# Nanobody edits against an anchovy galectin-3-like protein

The binder covers a surface made mostly of β-strands, with a few adjoining loops, on a galectin-3-like protein from Engraulis encrasicolus. Aromatic side chains lie there among charged and polar ones, and all three of the nanobody's binding loops (CDR1, CDR2 and CDR3) reach them.

Target sequence, possibly one domain of the protein: MGQTINLTAMTPLTPDQTLEVSGIIPAKAKYITLGLGKNMNDLAFYMEVRFEKNELVFNTREDCNWGKEIVKANPFVEGGRFEVRVDYTEHNFVAIINGKETTIPNKKKIYKTEMVLLNCDLILQGFNVKPTH

Starting nanobody: QVQLQESGGGLVQAGGSLRLSCAASGNISSILVTGWYRQAPGKEREFVASIYIDDNTNYADSVKGRFTISRDNAKNTVYLQMNSLKPEDTAVYYCAVAFTLLVYTEEDYDYWGQGTQVTVSS

A model of the two together, with the target as the first chain:
Amino acid sequence: MGQTINLTAMTPLTPDQTLEVSGIIPAKAKYITLGLGKNMNDLAFYMEVRFEKNELVFNTREDCNWGKEIVKANPFVEGGRFEVRVDYTEHNFVAIINGKETTIPNKKKIYKTEMVLLNCDLILQGFNVKPTH
Amino acid sequence: QVQLQESGGGLVQAGGSLRLSCAASGNISSILVTGWYRQAPGKEREFVASIYIDDNTNYADSVKGRFTISRDNAKNTVYLQMNSLKPEDTAVYYCAVAFTLLVYTEEDYDYWGQGTQVTVSS
């Protein structure tokens, strides 16, 4: 059960697109991370599941400086499903997990993200980029 | 589990160069950040440089232009090339890896090496 999957892709996302990621969380998972930006020092959207701390964290990074964390209870369980939708709009990144939304303002007005980071102990089942409805 | 092995330390005269290596083994596929830290006697451990899986780098102001961090993915090894060494660069150098990008302090790194001594004589 489970593979460790580390993806760093130069897959541009632009406003009015949605990223969907799904898979199965193995036992003893530590982190699931999802980032959108120019590079690791400039992330317009960063999401991290911390299983040991039982937290879901959102942040942004500008010129190597992290912004203010948004910390929520971890909605994921080991051995369960991972499903995340991120709607990328001109003004916001909106993460949607189990119908609950977390909004990260797109303050730098990035017209495309040049990097998608997915680093996780996840059995990946879906990774889709599509128009936002 | 990740194991880290530093090497390349030693005694060098001011103005000289050394290259440190950090070889990683074990469950290395989840590493997002590799960093170098140093600790001089009687001082707190301080950040030196870091490299991310996309090869983006970050440096402490005190080493910019003199030190270069790089990675050889085939050998799972991160290097710290240290040029124009000064006596104040004398310290034990540690490498560390993190499985998170949310690294604010040294406490956020998941695994550490045992350190290698660098001594710069005047």
């Amino acid at each position: 059960m489970g593979q460790t999957i580390n993806l760093t892709a130069m897959t541009p996302l632009t406003p009015d697109q949605t990223l969907e990621v799904s898979g199965i969380i193995p036992a003893k998972a530590k982190y699931i991370t999802l980032g959108l930006g120019k590079n690791m020092n400039d992330l317009a959207f960063y999401m991290e599941v911390r299983f040991e701390k039982n937290e879901l964290v959102f942040n942004t990074r500008e010129d190597c400086n992290w912004g203010k964390e948004i910390v929520k209870a971890n909605p994921f369980v080991e051995g369960g499903r991972f499903e995340v939708r991120v709607d990328y709009t001109e003004h916001n990144f909106v993460a949607i997990i189990n119908g609950k939304e977390t909004t990260i303002p797109n303050k730098k007005k990035i017209y495309k993200t040049e990097m998608v980071l997915l680093n996780c102990d996840l059995i990946l089942q879906g990774f889709n980029v599509k128009p936002t409805h | 589990q990740v194991q880290l092995q530093e090497s390349g330390g030693g005694l060098v005269q001011a103005g000289g160069s050394l290259r440190l290596s950090c070889a990683a083994s074990g469950n290395i596929s989840s590493i997002l950040v590799t960093g170098w830290y140093r600790q001089a006697p009687g001082k707190e451990r301080e950040f030196v440089a870091s490299i991310y899986i996309d090869d983006n780098t970050n440096y402490a102001d005190s080493v910019k232009g003199r030190f270069t961090i790089s990675r050889d993915n085939a050998k799972n090894t991160v290097y710290l090339q240290m040029n124009s060494l000064k006596p104040e660069d004398t310290a034990v150098y540690y490498c560390a890896v993190a499985f998170t990008l949310l690294v604010y302090t040294e406490e956020d790194y998941d695994y550490w090496g045992q350190g290698t001594q660098v001594t710069v004589s005047s």

Numbering runs sequentially along each chain and follows no antibody scheme. Every structure and binding effect here comes from computation, with no experiment behind it. Each mutant is built on and compared with the working design, the best nanobody so far, which changes only when a mutant outranks it.

## The CDR3 tip and its flanking loops

The first mutant combines Leu32→Gln and Leu102→Ser. In CDR1, Leu32 rests on target Asn119, while Leu102 in CDR3 lies against target Tyr46, Glu48, Val57 and Trp66. The mutant is predicted to engage the target less strongly than the working design. Gln32 hydrogen-bonds to target Asn6 and Asn119, and Ser102 to Glu48, but the binder's Ser30 and Leu101 lose their backbone hydrogen bonds. The new polar contacts may not repay that loss, and either edit could be responsible.

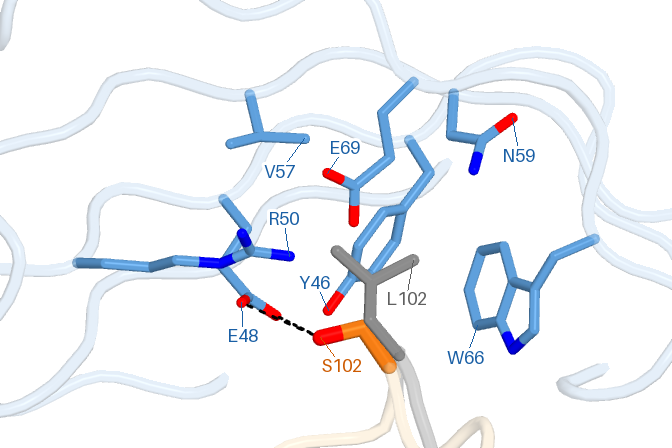
Leu102→Ser near target Tyr46, Glu48 and Trp66, with the old side chain gray, the new one orange and target residues blue. Here and below, any dashes link polar atoms that lie close in one sampled model; the discussion ignores those that don't recur across predictions.

Thr57→Asp comes with Tyr104→Asp. The backbone of Thr57, in CDR2, hydrogen-bonds to target Asn41. Tyr104, in CDR3, hydrogen-bonds to target Asn59 and Glu69 and lies against Trp66 and Glu69. Computed scoring places the pair far below the working design, and no reliable bound structure emerges. Replacing an aromatic ring with a negative charge near target Glu69 is a plausible cause.

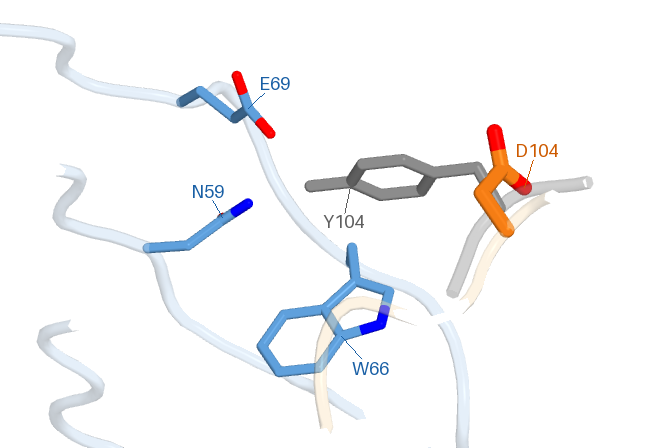
Tyr104→Asp with target Asn59, Trp66 and Glu69.

Thr57→Asp appears again, now with Ser29→Tyr in CDR1, where the serine only grazes target Thr4, Asn6 and Asn119. With these edits applied, binding is expected to stay about flat. Tyr29 remains peripheral, and Asp57 merely brushes target Asn41. Since Asp57 is tolerated here, Tyr104→Asp probably explains the previous result.

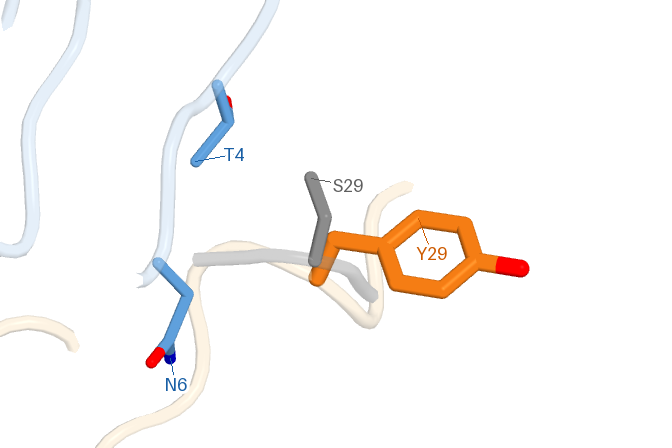
Ser29→Tyr beside target Thr4 and Asn6.

Next are Ser30→Asn and Leu102→Ala. Ser30 makes a backbone hydrogen bond to target Asn119, and Leu102 touches target Tyr46, Glu48, Val57 and Trp66. Against the working design, the predicted advantage goes to the mutant, so both edits are carried forward. Asn30 hydrogen-bonds to target Asp121, and Ala102 still meets Tyr46 and Trp66. An amide is a good donor to a carboxylate, which may explain the gain, though this pair alone cannot assign credit.

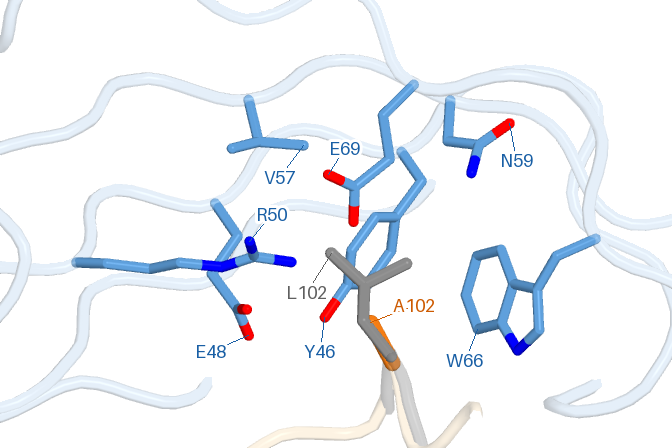
Leu102→Ala among target Tyr46, Glu48, Val57 and Trp66.

Asp108→Leu changes a CDR3 residue that makes only glancing contact with target Lys53. In the model, this mutant engages the target less strongly than the working design. Leu108 finds no lasting partner, and the binder's Asn30 loses its bond to target Asp121. The acid may offer a loose attraction to the lysine or help shape CDR3, but its direct contact explains little.

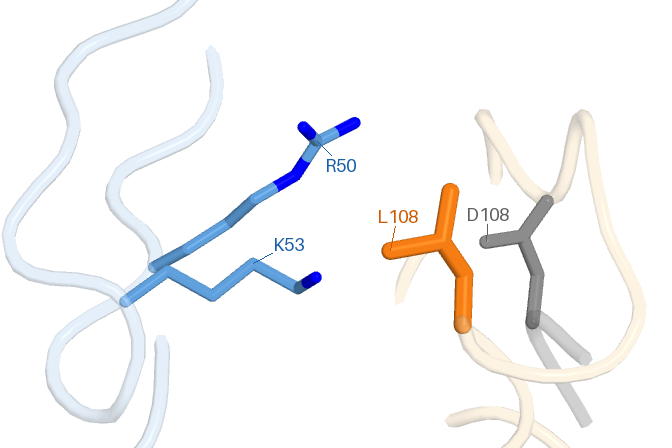
Asp108→Leu near target Arg50 and Lys53.

Tyr52→Thr is paired with Thr100→Trp. In CDR2, Tyr52 lies against target Met40 and Asn41 and hydrogen-bonds to Arg61. In CDR3, Thr100 rests on target Tyr31 and hydrogen-bonds to Glu48. The prediction puts this mutant far below the working design, with no dependable docked structure. Threonine may be too short to reach target Arg61, and tryptophan may be too bulky for position 100; the effects cannot be separated.

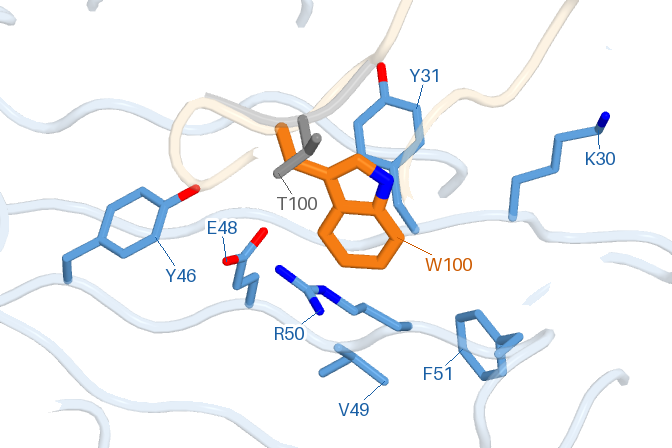
Thr100→Trp with target Tyr31, Tyr46, Glu48 and Arg50.

## CDR1 and the target's outer strands

Ser29→Tyr returns alongside Leu32→Arg. Ser29 skims target Thr4, and Leu32 sits on target Asn119. If both edits are made, binding is expected to fall sharply. The model cannot place the binder with confidence. Tyr29 was tolerated in an earlier background, so suspicion falls on the long, charged arginine occupying a spot where leucine fits.

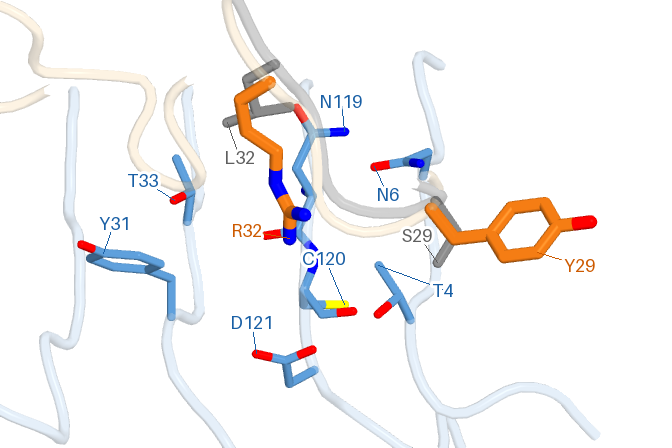
Leu32→Arg and Ser29→Tyr with target Thr4, Asn6, Asn119 and Asp121.

## CDR3 and the target's aromatic residues

Ala102→Leu restores the starting residue where alanine touches target Tyr46 and Trp66. The computed comparison with the working design is roughly a tie, and Ala102 stays. Leucine regains its contacts with target Glu48 and Val57 to no clear benefit. This mutant differs from the start only by Ser30→Asn, which makes that edit the likely source of the earlier gain.

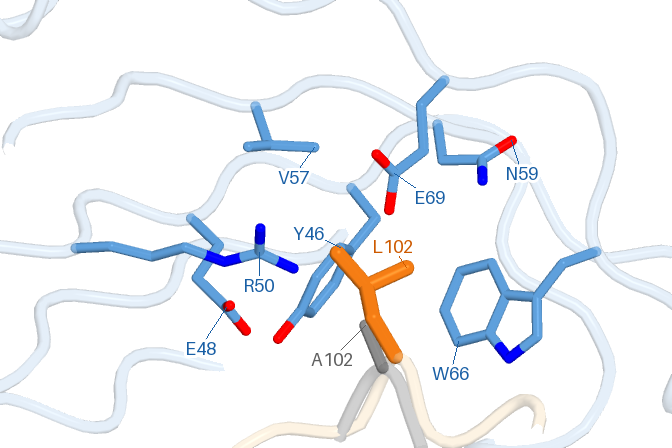
Ala102→Leu among target Tyr46, Glu48, Val57 and Trp66.

Tyr104→Ile replaces the residue that lies on target Trp66 and hydrogen-bonds to Asn59 and Glu69. The isoleucine mutant is predicted to hold the target less strongly than the working design. Ile104 hardly reaches target Trp66 and makes neither hydrogen bond. Hydrophobicity alone seems a poor substitute for a flat ring tipped with a hydroxyl.

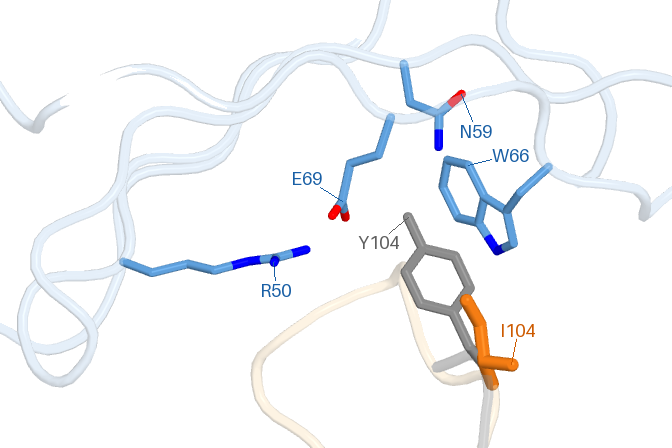
Tyr104→Ile with target Asn59, Trp66 and Glu69.

Asp110→Lys and Tyr111→Arg alter the base of CDR3, where Asp110 brushes target Tyr31 and Tyr111 brushes target Lys30. Computed scoring ranks the mutant far below the working design. Lys110 stays marginal, Arg111 has no stable contact, and the binder's Thr100 loses its hydrogen bond to target Glu48. Added positive charge near target Lys30 may be unfavorable, or the edits may disturb the loop's shape.

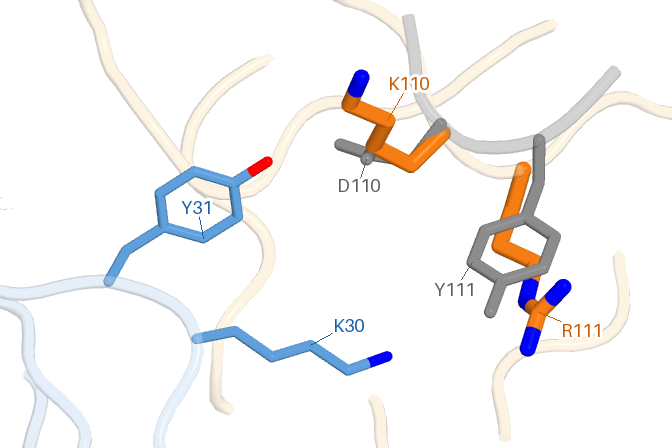
Asp110→Lys and Tyr111→Arg near target Lys30 and Tyr31.

Asn56→Ser accompanies Thr100→Asp. In CDR2, Asn56 leans on target Asn39, while Thr100 meets target Tyr31 and hydrogen-bonds to Glu48. With both edits, predicted binding drops steeply. Ser56 only skims target Asn39, Met40 and Asn41. Asp100 forms a salt bridge with target Arg50 and a hydrogen bond to Tyr46, but it also sits close to the negatively charged Glu48. That repulsion may outweigh the new bonds.

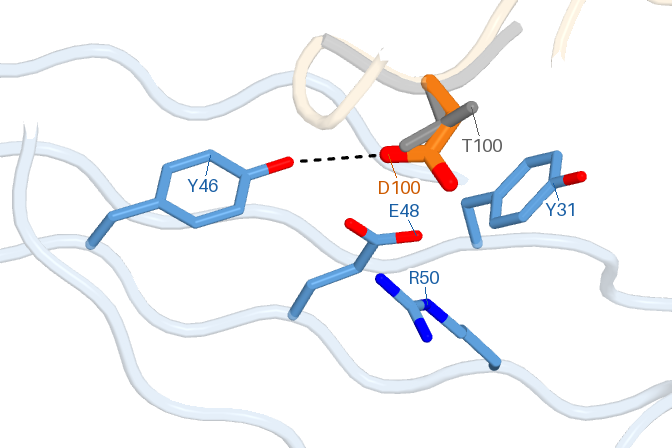
Thr100→Asp with target Tyr31, Tyr46, Glu48 and Arg50.

Ser29→Gly is tested with Phe99→Met. Ser29 grazes target Thr4, and Phe99 in CDR3 lies against target Lys30 and Tyr31. Neither mutant nor working design has a clear predicted advantage, so the edits are not kept. Gly29 lightly touches target Asn6 and Asn119, and Met99 retains the contact with Tyr31. A flexible nonpolar side chain appears able to stand in for the ring.

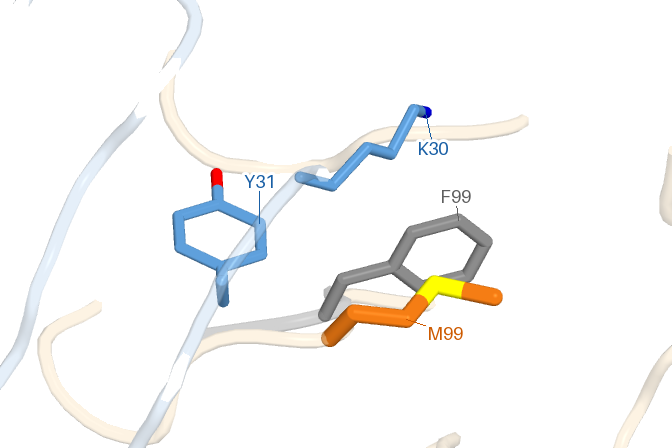
Phe99→Met beside target Lys30 and Tyr31.

Tyr104→Arg again replaces the partner of target Asn59, Trp66 and Glu69. The modelled mutant engages the target more weakly than the working design. Arg104 lies on target Trp66 and hydrogen-bonds to the backbone of Gly67, but forms no salt bridge with Glu69 and loses both of tyrosine's hydrogen bonds. Geometry seems to matter more here than complementary charge.

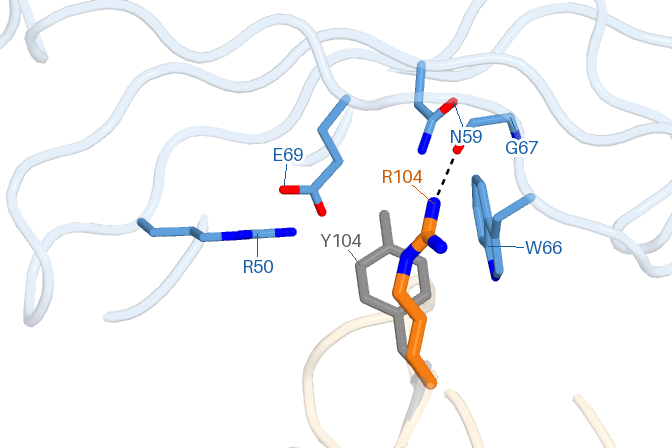
Tyr104→Arg with target Asn59, Trp66, Gly67 and Glu69.

## Contacts around the rim

Ser29→Ala is combined with Asn56→Ser. Ser29 just reaches target Thr4, and Asn56 rests on target Asn39. Computed scoring places the mutant above the working design, and both edits are carried forward. The backbone of Ala29 hydrogen-bonds to target Asn6, while Ser56 only brushes Asn39, Met40 and Asn41. CDR1 may settle more favorably, though neither edit is isolated. The presence of Ser56 here also points to Asp100 as the cause of the earlier steep drop.

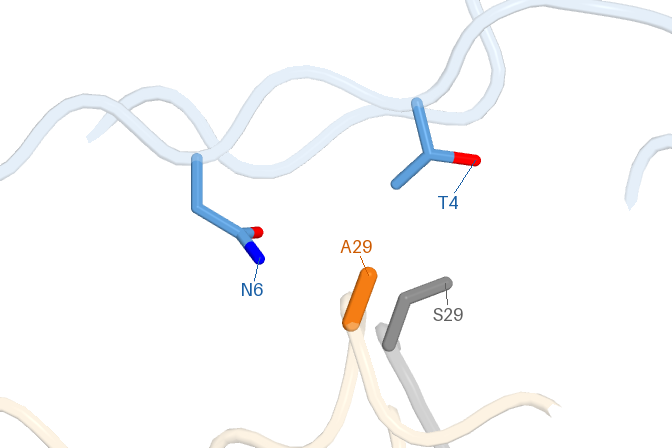
Ser29→Ala beside target Thr4 and Asn6.

Thr100→Met comes with Asp110→Asn. Thr100 touches target Tyr31 and hydrogen-bonds to Glu48, and in the current working design Asp110 forms a salt bridge with target Lys30. If these edits are applied, binding is predicted to go down a long way. Met100 lies against target Tyr31 and Glu48 without a hydrogen bond, and Asn110 only grazes Tyr31. Each edit removes a polar interaction, so either or both may account for the loss.

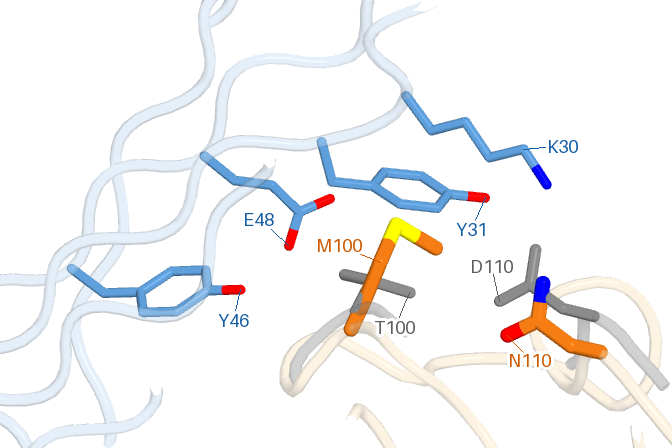
Thr100→Met and Asp110→Asn with target Lys30, Tyr31 and Glu48.

## CDR2 and the target's methionine loop

Tyr52→His changes the ring that rests on target Met40 and hydrogen-bonds to Arg61. Set against the working design, the mutant has the predicted advantage and takes its place. His52 keeps both interactions, while the bond from binder Ala29 to target Asn6 and the salt bridge from binder Asp110 to target Lys30 disappear. The smaller ring may fit more comfortably, but the contacts do not explain the gain.

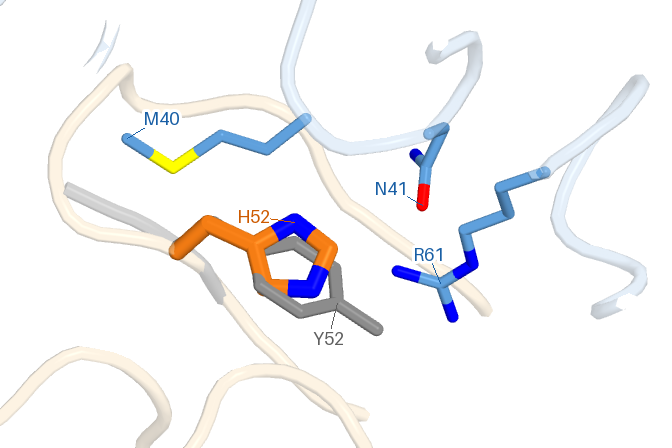
Tyr52→His with target Met40, Asn41 and Arg61.

His52→Ile is paired with Asn58→Gly. His52 meets target Met40 and Arg61, and Asn58 lies against target Cys64. This mutant is expected to engage the target less strongly than the working design. Ile52 keeps the contact with target Met40 but cannot hydrogen-bond to Arg61, and Gly58 has no steady partner. The binder's Thr57 also loses its backbone bond to target Asn41. Both edits remove contacts, so they may share the cost.

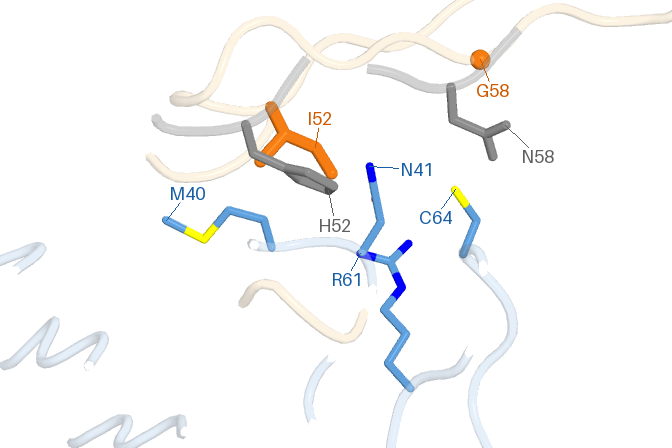
His52→Ile and Asn58→Gly with target Met40, Asn41, Arg61 and Cys64.

## What the predictions favor on this surface

The best design carries Ser29→Ala, Ser30→Asn, Tyr52→His, Asn56→Ser and Leu102→Ala. It is predicted to bind far better than the start, with a confidently modelled interface.

Final nanobody: QVQLQESGGGLVQAGGSLRLSCAASGNIANILVTGWYRQAPGKEREFVASIHIDDSTNYADSVKGRFTISRDNAKNTVYLQMNSLKPEDTAVYYCAVAFTLAVYTEEDYDYWGQGTQVTVSS

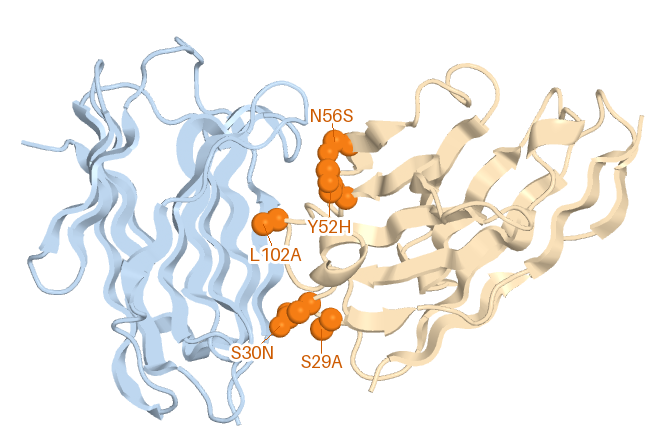
The final complex, with the target pale blue, the binder pale orange and side chains that differ from the start as orange spheres.

In CDR3, the predictions favor tyrosine at 104, whose ring lies on target Trp66 while its hydroxyl can reach Asn59 and Glu69. They also favor a small hydrogen-bond donor, threonine, at 100 beside target Glu48, although every replacement there came with a second edit. Leu101, never edited, supplies nonpolar contact with target Met40, Tyr46 and Trp66. There is more freedom at 102, where alanine and leucine serve about equally, and at 99, where methionine appears acceptable.

In CDR2, position 52 does best with a ring that can both rest on target Met40 and hydrogen-bond to Arg61, with histidine preferred to tyrosine. Ile53 and Asp54 also contact that methionine, and Asn58 meets target Cys64. In CDR1, the models favor asparagine at 30 and leucine at 32, both near target Asn119, while position 29 accepts a range of sizes.

The predictions argue against replacing Tyr104, putting bulk or negative charge at 100, placing a polar or charged residue at 32, removing the acid at 108, and adding positive charge at the base of CDR3 near target Lys30.